Student: The target is the epoxyqueuosine reductase QueH from Candidatus Glassbacteria: MKHLLLHSCCAPCSPYVIRKLAEEYRVTVFFYNPNIHGPAEYELRLTEIRRLCAALGVELIEGGYDPDRYFARVGPLAFSGEGGERCSECFRLRLEEACQVARQIGASVVATTLSVSPHKKTRQINSQGRSAAGKYEGLAFLEADFKKKEGYRISCELSREYGFYRQNYCGCIFSKAESERRDNTDPAPPRG

The starting design is a 64-residue minibinder: QYEYYSKDSYKFFENLAEIFEKQGNSSLAKKFREIIKKYKEKYGERLTWDEMFDLFLEFLNLAQ

The two are predicted to dock like this:
Amino acid sequence: MKHLLLHSCCAPCSPYVIRKLAEEYRVTVFFYNPNIHGPAEYELRLTEIRRLCAALGVELIEGGYDPDRYFARVGPLAFSGEGGERCSECFRLRLEEACQVARQIGASVVATTLSVSPHKKTRQINSQGRSAAGKYEGLAFLEADFKKKEGYRISCELSREYGFYRQNYCGCIFSKAESERRDNTDPAPPRG
Amino acid sequence: QYEYYSKDSYKFFENLAEIFEKQGNSSLAKKFREIIKKYKEKYGERLTWDEMFDLFLEFLNLAQ
């Protein structure tokens, strides 16, 4: 089987994707999310992916907590809206690191769980992944929309079985601030 | 071990001020730098994660 490095944005997005890819690939999970604001939230999410990978018997590579690199990359785009240029750069940063690690371990394919969330644009994610993998001969980015074919619903159901923290924002300081501003000025229904 | 946000807690915020200065919005850049100075006087050279978030909210409020 080809060796695939799976960038995982979070534990709840991962069980369905891991199971599906393991049918065709040797899967190594890579956790690298420097966008997560604060060590408490980071450690919570890291602990969950550690537990998931242990339960599934899947290798996990931890990319380290690197928030300074995140802020250096997204700072010029700080005031773009959610899903805009800032988020595209955030995806690029994470997928570039995933492709570099894939090269280091001899994987030939990279994928990501970023496209499982209904709040993230699959085309934007696939564009960044394709570009990042294209820097390396023999490395391909698996362009997929894992939220299709009930993927998002199945991922939510598996997340409940594992008892994962249900995330209501992507983890970054910008999403955190937007959530708190809405709560202070117009209490809108929670977003899942 | 992660009590403080960064060894250089103000770098991100100073870079934001510089971006607005270079874009011709010197009034906003000045307001950003005044708040940075206020935080340095109150909290010193390093910010906790909560203090960093509060500073970020102040920047967002000014940028509206």

Where do they meet?

Tutor: The binder's first and third helices and opening loop cover a largely nonpolar site, including target His37 to Pro39, Tyr65, Pro67, Phe71, Phe79, Ile173 and Phe174. Every structure and outcome here is computed, and none is measured.

Student: What does Phe12Met do in the binder's first helix?

Tutor: Phe12 rests on target Phe71 and Gly75. The mutation is predicted to be tolerated, without a gain, so the start remains our reference, the best design so far. Methionine touches both residues too, and presumably offers enough nonpolar surface here.

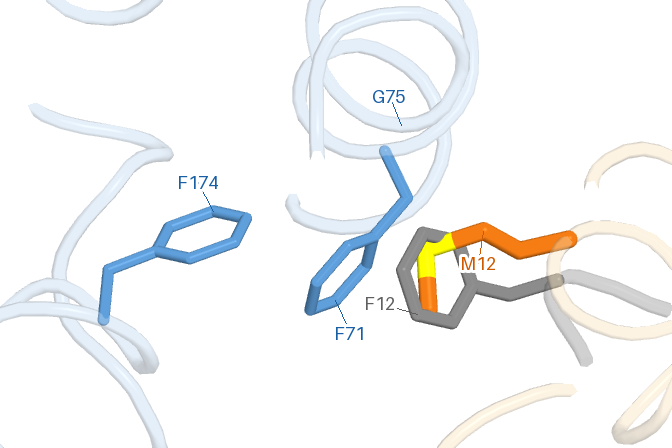
Phe12Met beside target Phe71, Gly75 and Phe174, with the old side chain gray, the new one orange and target residues blue. In every panel, a dashed line is a polar contact in that particular model; the discussion ignores those that don't recur across predictions.

Student: And Leu57Lys, in the third helix?

Tutor: Leu57 touches target Ala177. Predicted binding is stronger, and this candidate becomes the reference. Lys57 has no lasting partner, and binder Phe56 also leaves Ala177, so the contacts don't explain the gain.

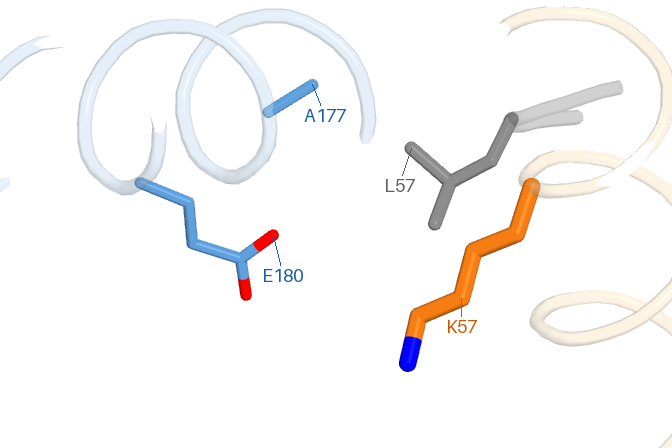
Leu57Lys with target Ala177 and Glu180.

Student: What about Tyr10Lys, Phe20Ala and Phe53His together?

Tutor: Tyr10 has no stable contact, Phe20 meets target Phe79, and Phe53 lies against target His37, Gly38 and Ile173. The combination is predicted to be severely damaging. Lys10 and Ala20 make no lasting contact, while His53 moves to target Lys176 and Glu180, hydrogen-bonding to the latter. Losing two nonpolar rings may be the cost, though no mutation is isolated.

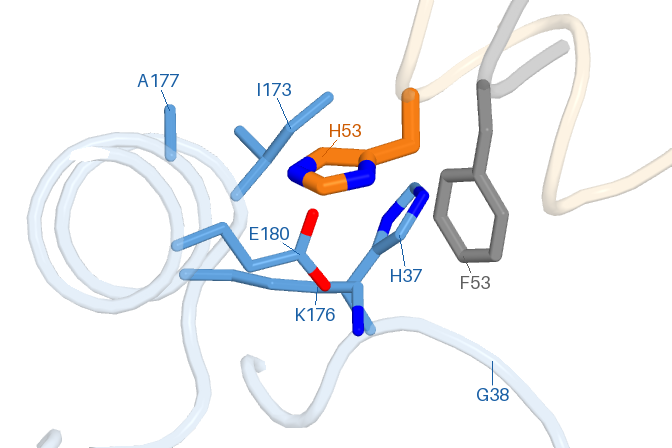
Phe53His among target His37, Gly38, Ile173, Lys176 and Glu180.

Student: How does Phe20Lys fare alone?

Tutor: It replaces the first-helix ring lying on target Phe79. Predicted binding is about unchanged, and the reference stays. Lys20 still reaches Phe79, perhaps through its hydrocarbon stem, and binder Phe32 joins it there.

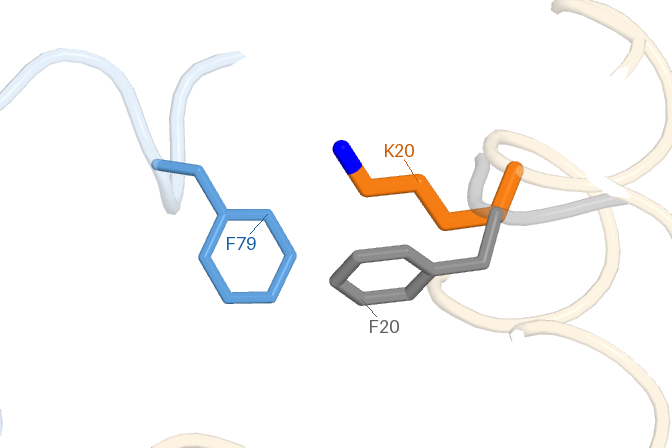
Phe20Lys next to target Phe79.

Student: Suppose the third helix takes Phe56Trp and Ala63Arg?

Tutor: Phe56 sits on target Ile173 and Phe174, while Ala63 has no regular partner in the reference. This candidate is superior by the score, and both mutations carry forward. Trp56 keeps those contacts and adds target Phe79, which Arg63 also touches. The larger ring plausibly bridges two nonpolar patches, but either mutation could contribute.

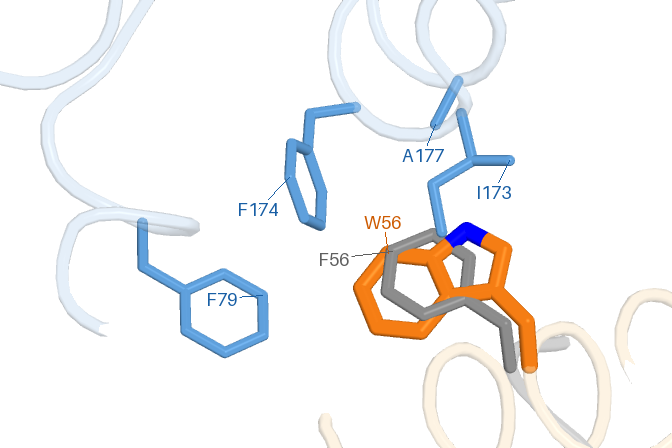
Phe56Trp with target Phe79, Ile173, Phe174 and Ala177.

Student: What comes of Asp8Met, Trp49Phe and Trp56Tyr?

Tutor: Asp8, in the opening loop, has no fixed partner. Trp49, in the third helix, covers target His37 to Pro39, Tyr65 and Pro67, and Trp56 spans target Phe79, Ile173 and Phe174. By the model, this candidate is far less likely to bind. The binder shifts: Met8 meets target His37, Phe49 trades Tyr65 and Pro67 for target Ile173 and Lys176, and Tyr56 adds target Ala177. The loop loses its hydrogen bonds to target Asp68, which may contribute.

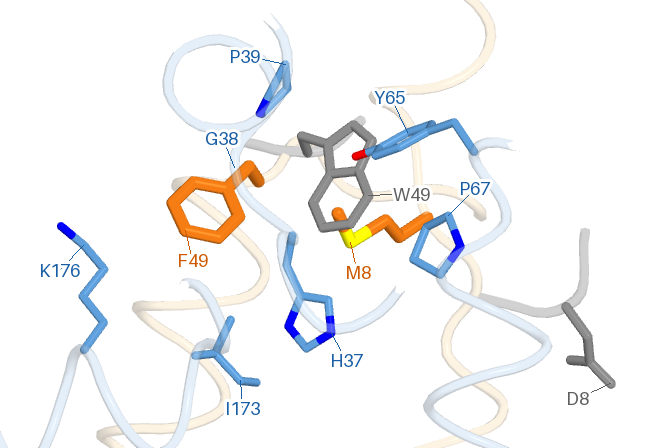
Trp49Phe and Asp8Met with target His37 to Pro39, Tyr65, Pro67, Ile173 and Lys176.

Student: And Trp56Tyr by itself?

Tutor: Trp56 again starts on target Phe79, Ile173 and Phe174. Predicted binding is weaker. Tyrosine keeps those partners and adds target Ala177, but the binder's loop loses hydrogen bonds to target Glu43 and Asp68. The smaller, more polar ring may seat the binder less well.

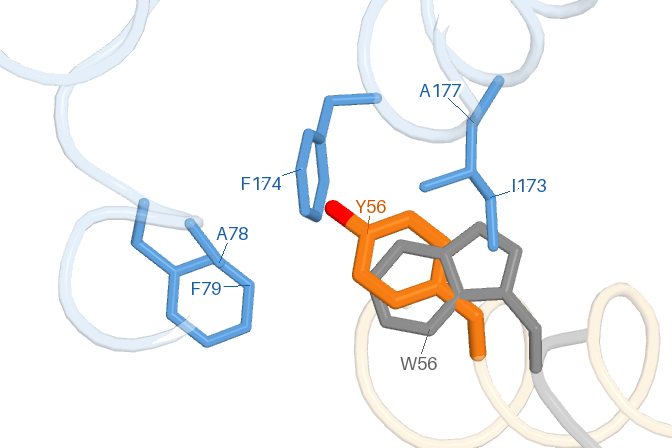
Trp56Tyr beside target Ala78, Phe79, Ile173, Phe174 and Ala177.

Student: Phe12Tyr adds a hydroxyl. What follows?

Tutor: Phe12 now nestles against target Phe71, Gly75 and Phe174. The mutation is predicted to be damaging. Tyr12 hydrogen-bonds to target Asp68 and touches Phe71 and Ala72, leaving Gly75 and Phe174 as the binder shifts. Satisfying the hydroxyl apparently draws the ring off its nonpolar seat.

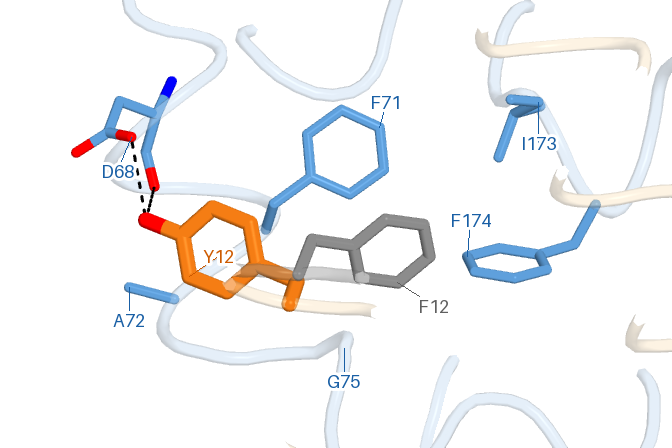
Phe12Tyr among target Asp68, Phe71, Ala72, Gly75 and Phe174.

Student: How about Tyr5Trp, Ser6Lys and Phe53Arg?

Tutor: Tyr5 touches target Phe71, Ser6 hydrogen-bonds to target Asp68, and Phe53 meets target Gly38 and Ile173. The candidate is inferior by the score. In an altered pose, Trp5 bonds to Asp68, Lys6 has no stable partner, and Arg53 forms a salt bridge with target Glu180. Binder Tyr2 loses target Glu43 and Tyr65, so the new polar pairs may not repay the rearrangement.

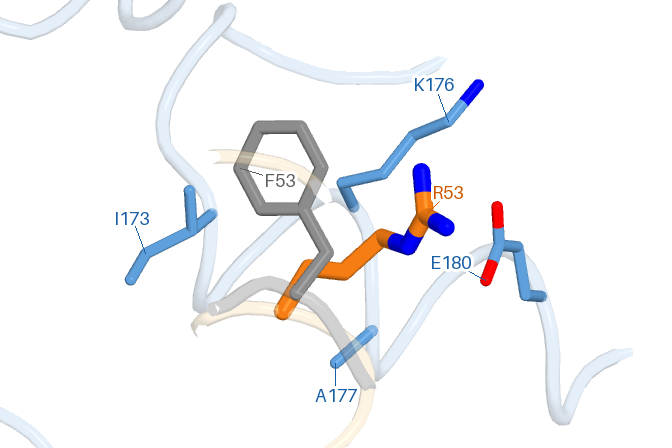
Phe53Arg with target Ile173, Lys176, Ala177 and Glu180, the old binder overlaid on the new pose.

Student: What happens with Asp8Met, Trp49Phe and Asn61Asp?

Tutor: Neither Asp8 nor third-helix Asn61 holds the target, while Trp49 covers target His37 to Pro39, Tyr65 and Pro67. The set is predicted to be advantageous and becomes the reference. Met8 lies on target Pro67, Asp68 and Phe71. Phe49 gives up Tyr65 but gains a backbone hydrogen bond to His37, and Asp61 stays free. Methionine's added packing may help. The same mutations at 8 and 49 sit differently alongside Tyr56, so context seems to matter.

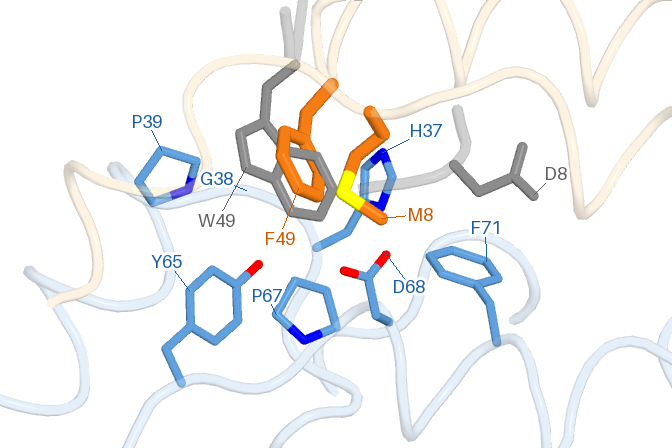
Trp49Phe and Asp8Met with target His37 to Pro39, Tyr65, Pro67, Asp68 and Phe71.

Student: From there, what do Phe12Met, Phe20Thr and Trp56Tyr do?

Tutor: Phe12 contacts target Phe71, Gly75, Ala78 and Phe174; Phe20 contacts target Phe79; and Trp56 contacts target Ala78, Phe79, Ile173 and Phe174. Predicted binding is weaker. Met12 loses Ala78, Thr20 only grazes Phe79, and Tyr56 loses Ile173. Thinner coverage of the nonpolar surface is a likely cause.

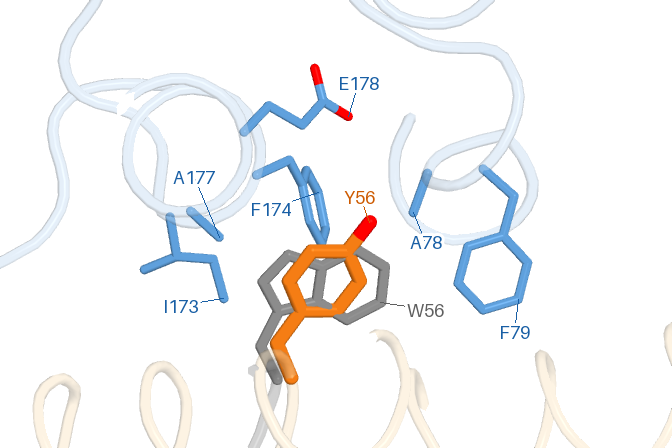
Trp56Tyr with target Ala78, Phe79, Ile173, Phe174, Ala177 and Glu178.

Student: And just Phe12Met with Trp56Tyr?

Tutor: Both original rings touch target Ala78 and Phe174, among their other partners. This pair is far inferior by the score. Neither replacement reaches Ala78, and binder Phe49 loses its hydrogen bond to target His37, suggesting a looser fit. The contacts don't clearly explain why the drop is larger without Phe20Thr.

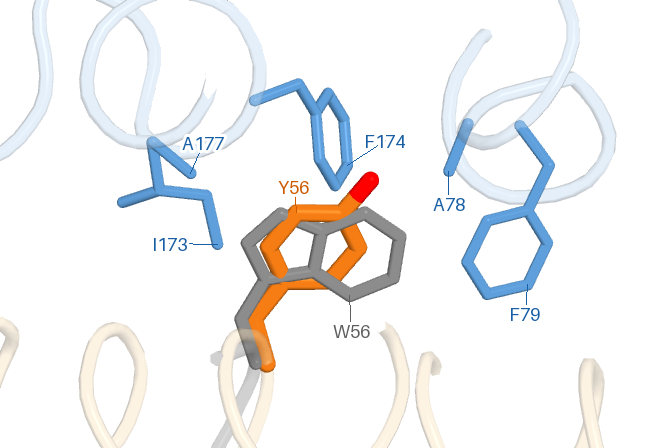
Trp56Tyr near target Ala78, Phe79, Ile173, Phe174 and Ala177.

Student: What of Met8Asp, Ile35Ala and Trp56Tyr?

Tutor: Met8 lies on target Pro67, Asp68 and Phe71, second-helix Ile35 has no regular target contact, and Trp56 bridges target Ala78 and Phe79 to Ile173 and Phe174. Predicted binding is much weaker. Asp8 lets go, Ala35 stays uninvolved, and Tyr56 swaps Ala78 for target Ala177. Aspartate may be unwelcome near the acidic Asp68, and trimming Ile35 could loosen the binder's fold.

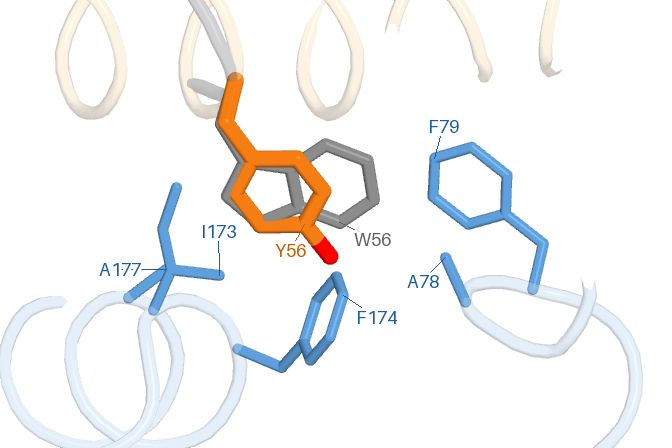
Trp56Tyr and target Ala78, Phe79, Ile173, Phe174 and Ala177.

Student: How does Phe12Met do with Arg46Glu?

Tutor: Phe12 sits among target Phe71, Gly75, Ala78 and Phe174, while Arg46, in a loop, has no lasting target partner. The candidate is much less likely to bind, by the model. Met12 keeps only Phe71, which binder Met8 loses. Methionine at 12 may suit this reference less than it suits the start, though the charge reversal could also matter.

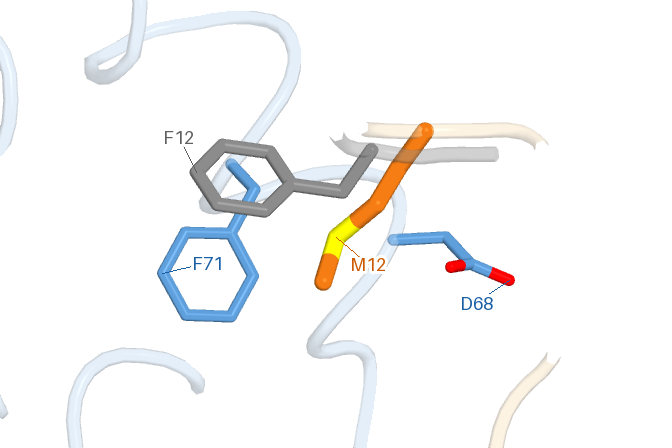
Phe12Met with target Asp68 and Phe71, the old binder overlaid on the new pose.

Student: What about Glu3Pro, Phe32Met and Trp56Tyr?

Tutor: Glu3, in the opening loop, has no stable contact. Second-helix Phe32 touches target Phe79, as does the bridging Trp56. These mutations are predicted to be damaging together. Pro3 brushes target Tyr65, Met32 leaves Phe79, and Tyr56 again exchanges target Ala78 for Ala177. Reduced packing around Ala78 and Phe79 may be responsible.

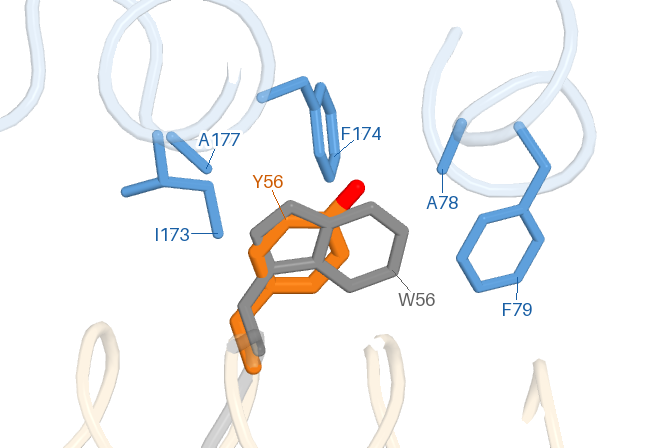
Trp56Tyr among target Ala78, Phe79, Ile173, Phe174 and Ala177.

Student: And Glu3Pro with Phe12Met and Trp56Tyr?

Tutor: Glu3 is free of the target, while Phe12 and Trp56 share target Ala78 and Phe174. Predicted binding is far weaker. Pro3 finds no steady partner, Met12 and Tyr56 both lose Ala78, and binder Phe49 loses its bond to target His37. Replacing both rings again seems to unsettle the interface.

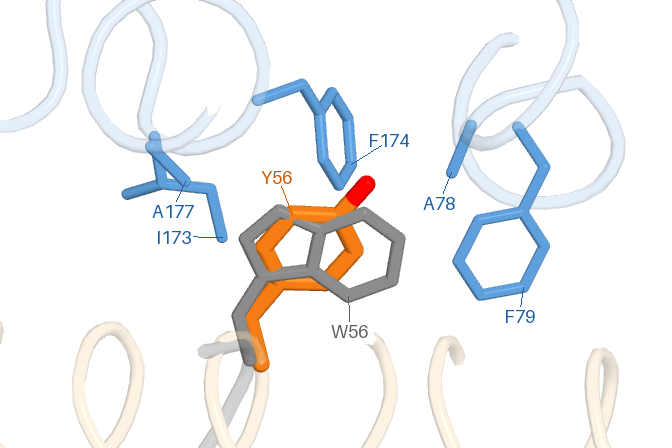
Trp56Tyr alongside target Ala78, Phe79, Ile173, Phe174 and Ala177.

Student: Which design is best overall?

Tutor: The one carrying Asp8Met, Trp49Phe, Phe56Trp, Leu57Lys, Asn61Asp and Ala63Arg: QYEYYSKMSYKFFENLAEIFEKQGNSSLAKKFREIIKKYKEKYGERLTFDEMFDLWKEFLDLRQ

It is far superior to the start by the score, and its interface is predicted with confidence.

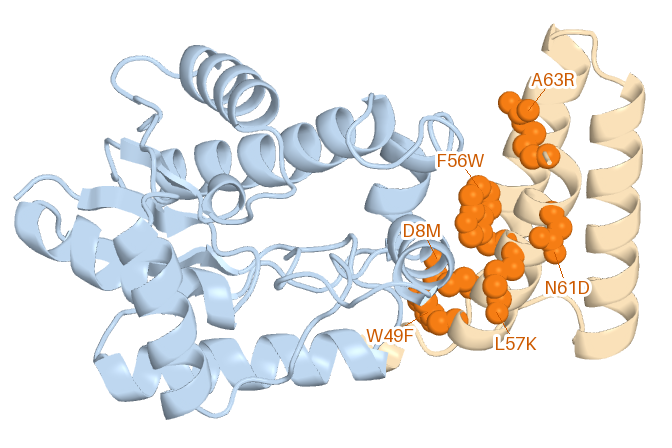
The final complex, with the target pale blue, the binder pale orange and side chains that differ from the start as orange spheres.

Student: So what does this target want from a binder?

Tutor: The predictions favor broad nonpolar coverage. Binder Phe12 belongs against target Phe71 and Gly75, and binder Trp56 between target Phe79 and Phe174. Single mutations support both choices, since tyrosine is inferior at either position.

Evidence from combinations also favors binder Met8 on target Pro67 and Phe71, binder Phe49 on target His37 to Pro39, and keeping binder Phe53, which ends up by target Lys176, Ala177 and Glu180. Binder Leu16, Phe20, Phe32, Leu60 and Arg63 surround target Phe79, where a long side chain can apparently stand in for the ring at 20. Lysine is preferred to leucine at binder position 57, for reasons the contacts leave open.

The predictions argue against replacing the binder's rings at 12 and 56 together, and against trading nonpolar packing for a new hydrogen bond or salt bridge. They also caution against assuming that a mutation tolerated early, such as Phe12Met, stays harmless once the rest of the interface changes.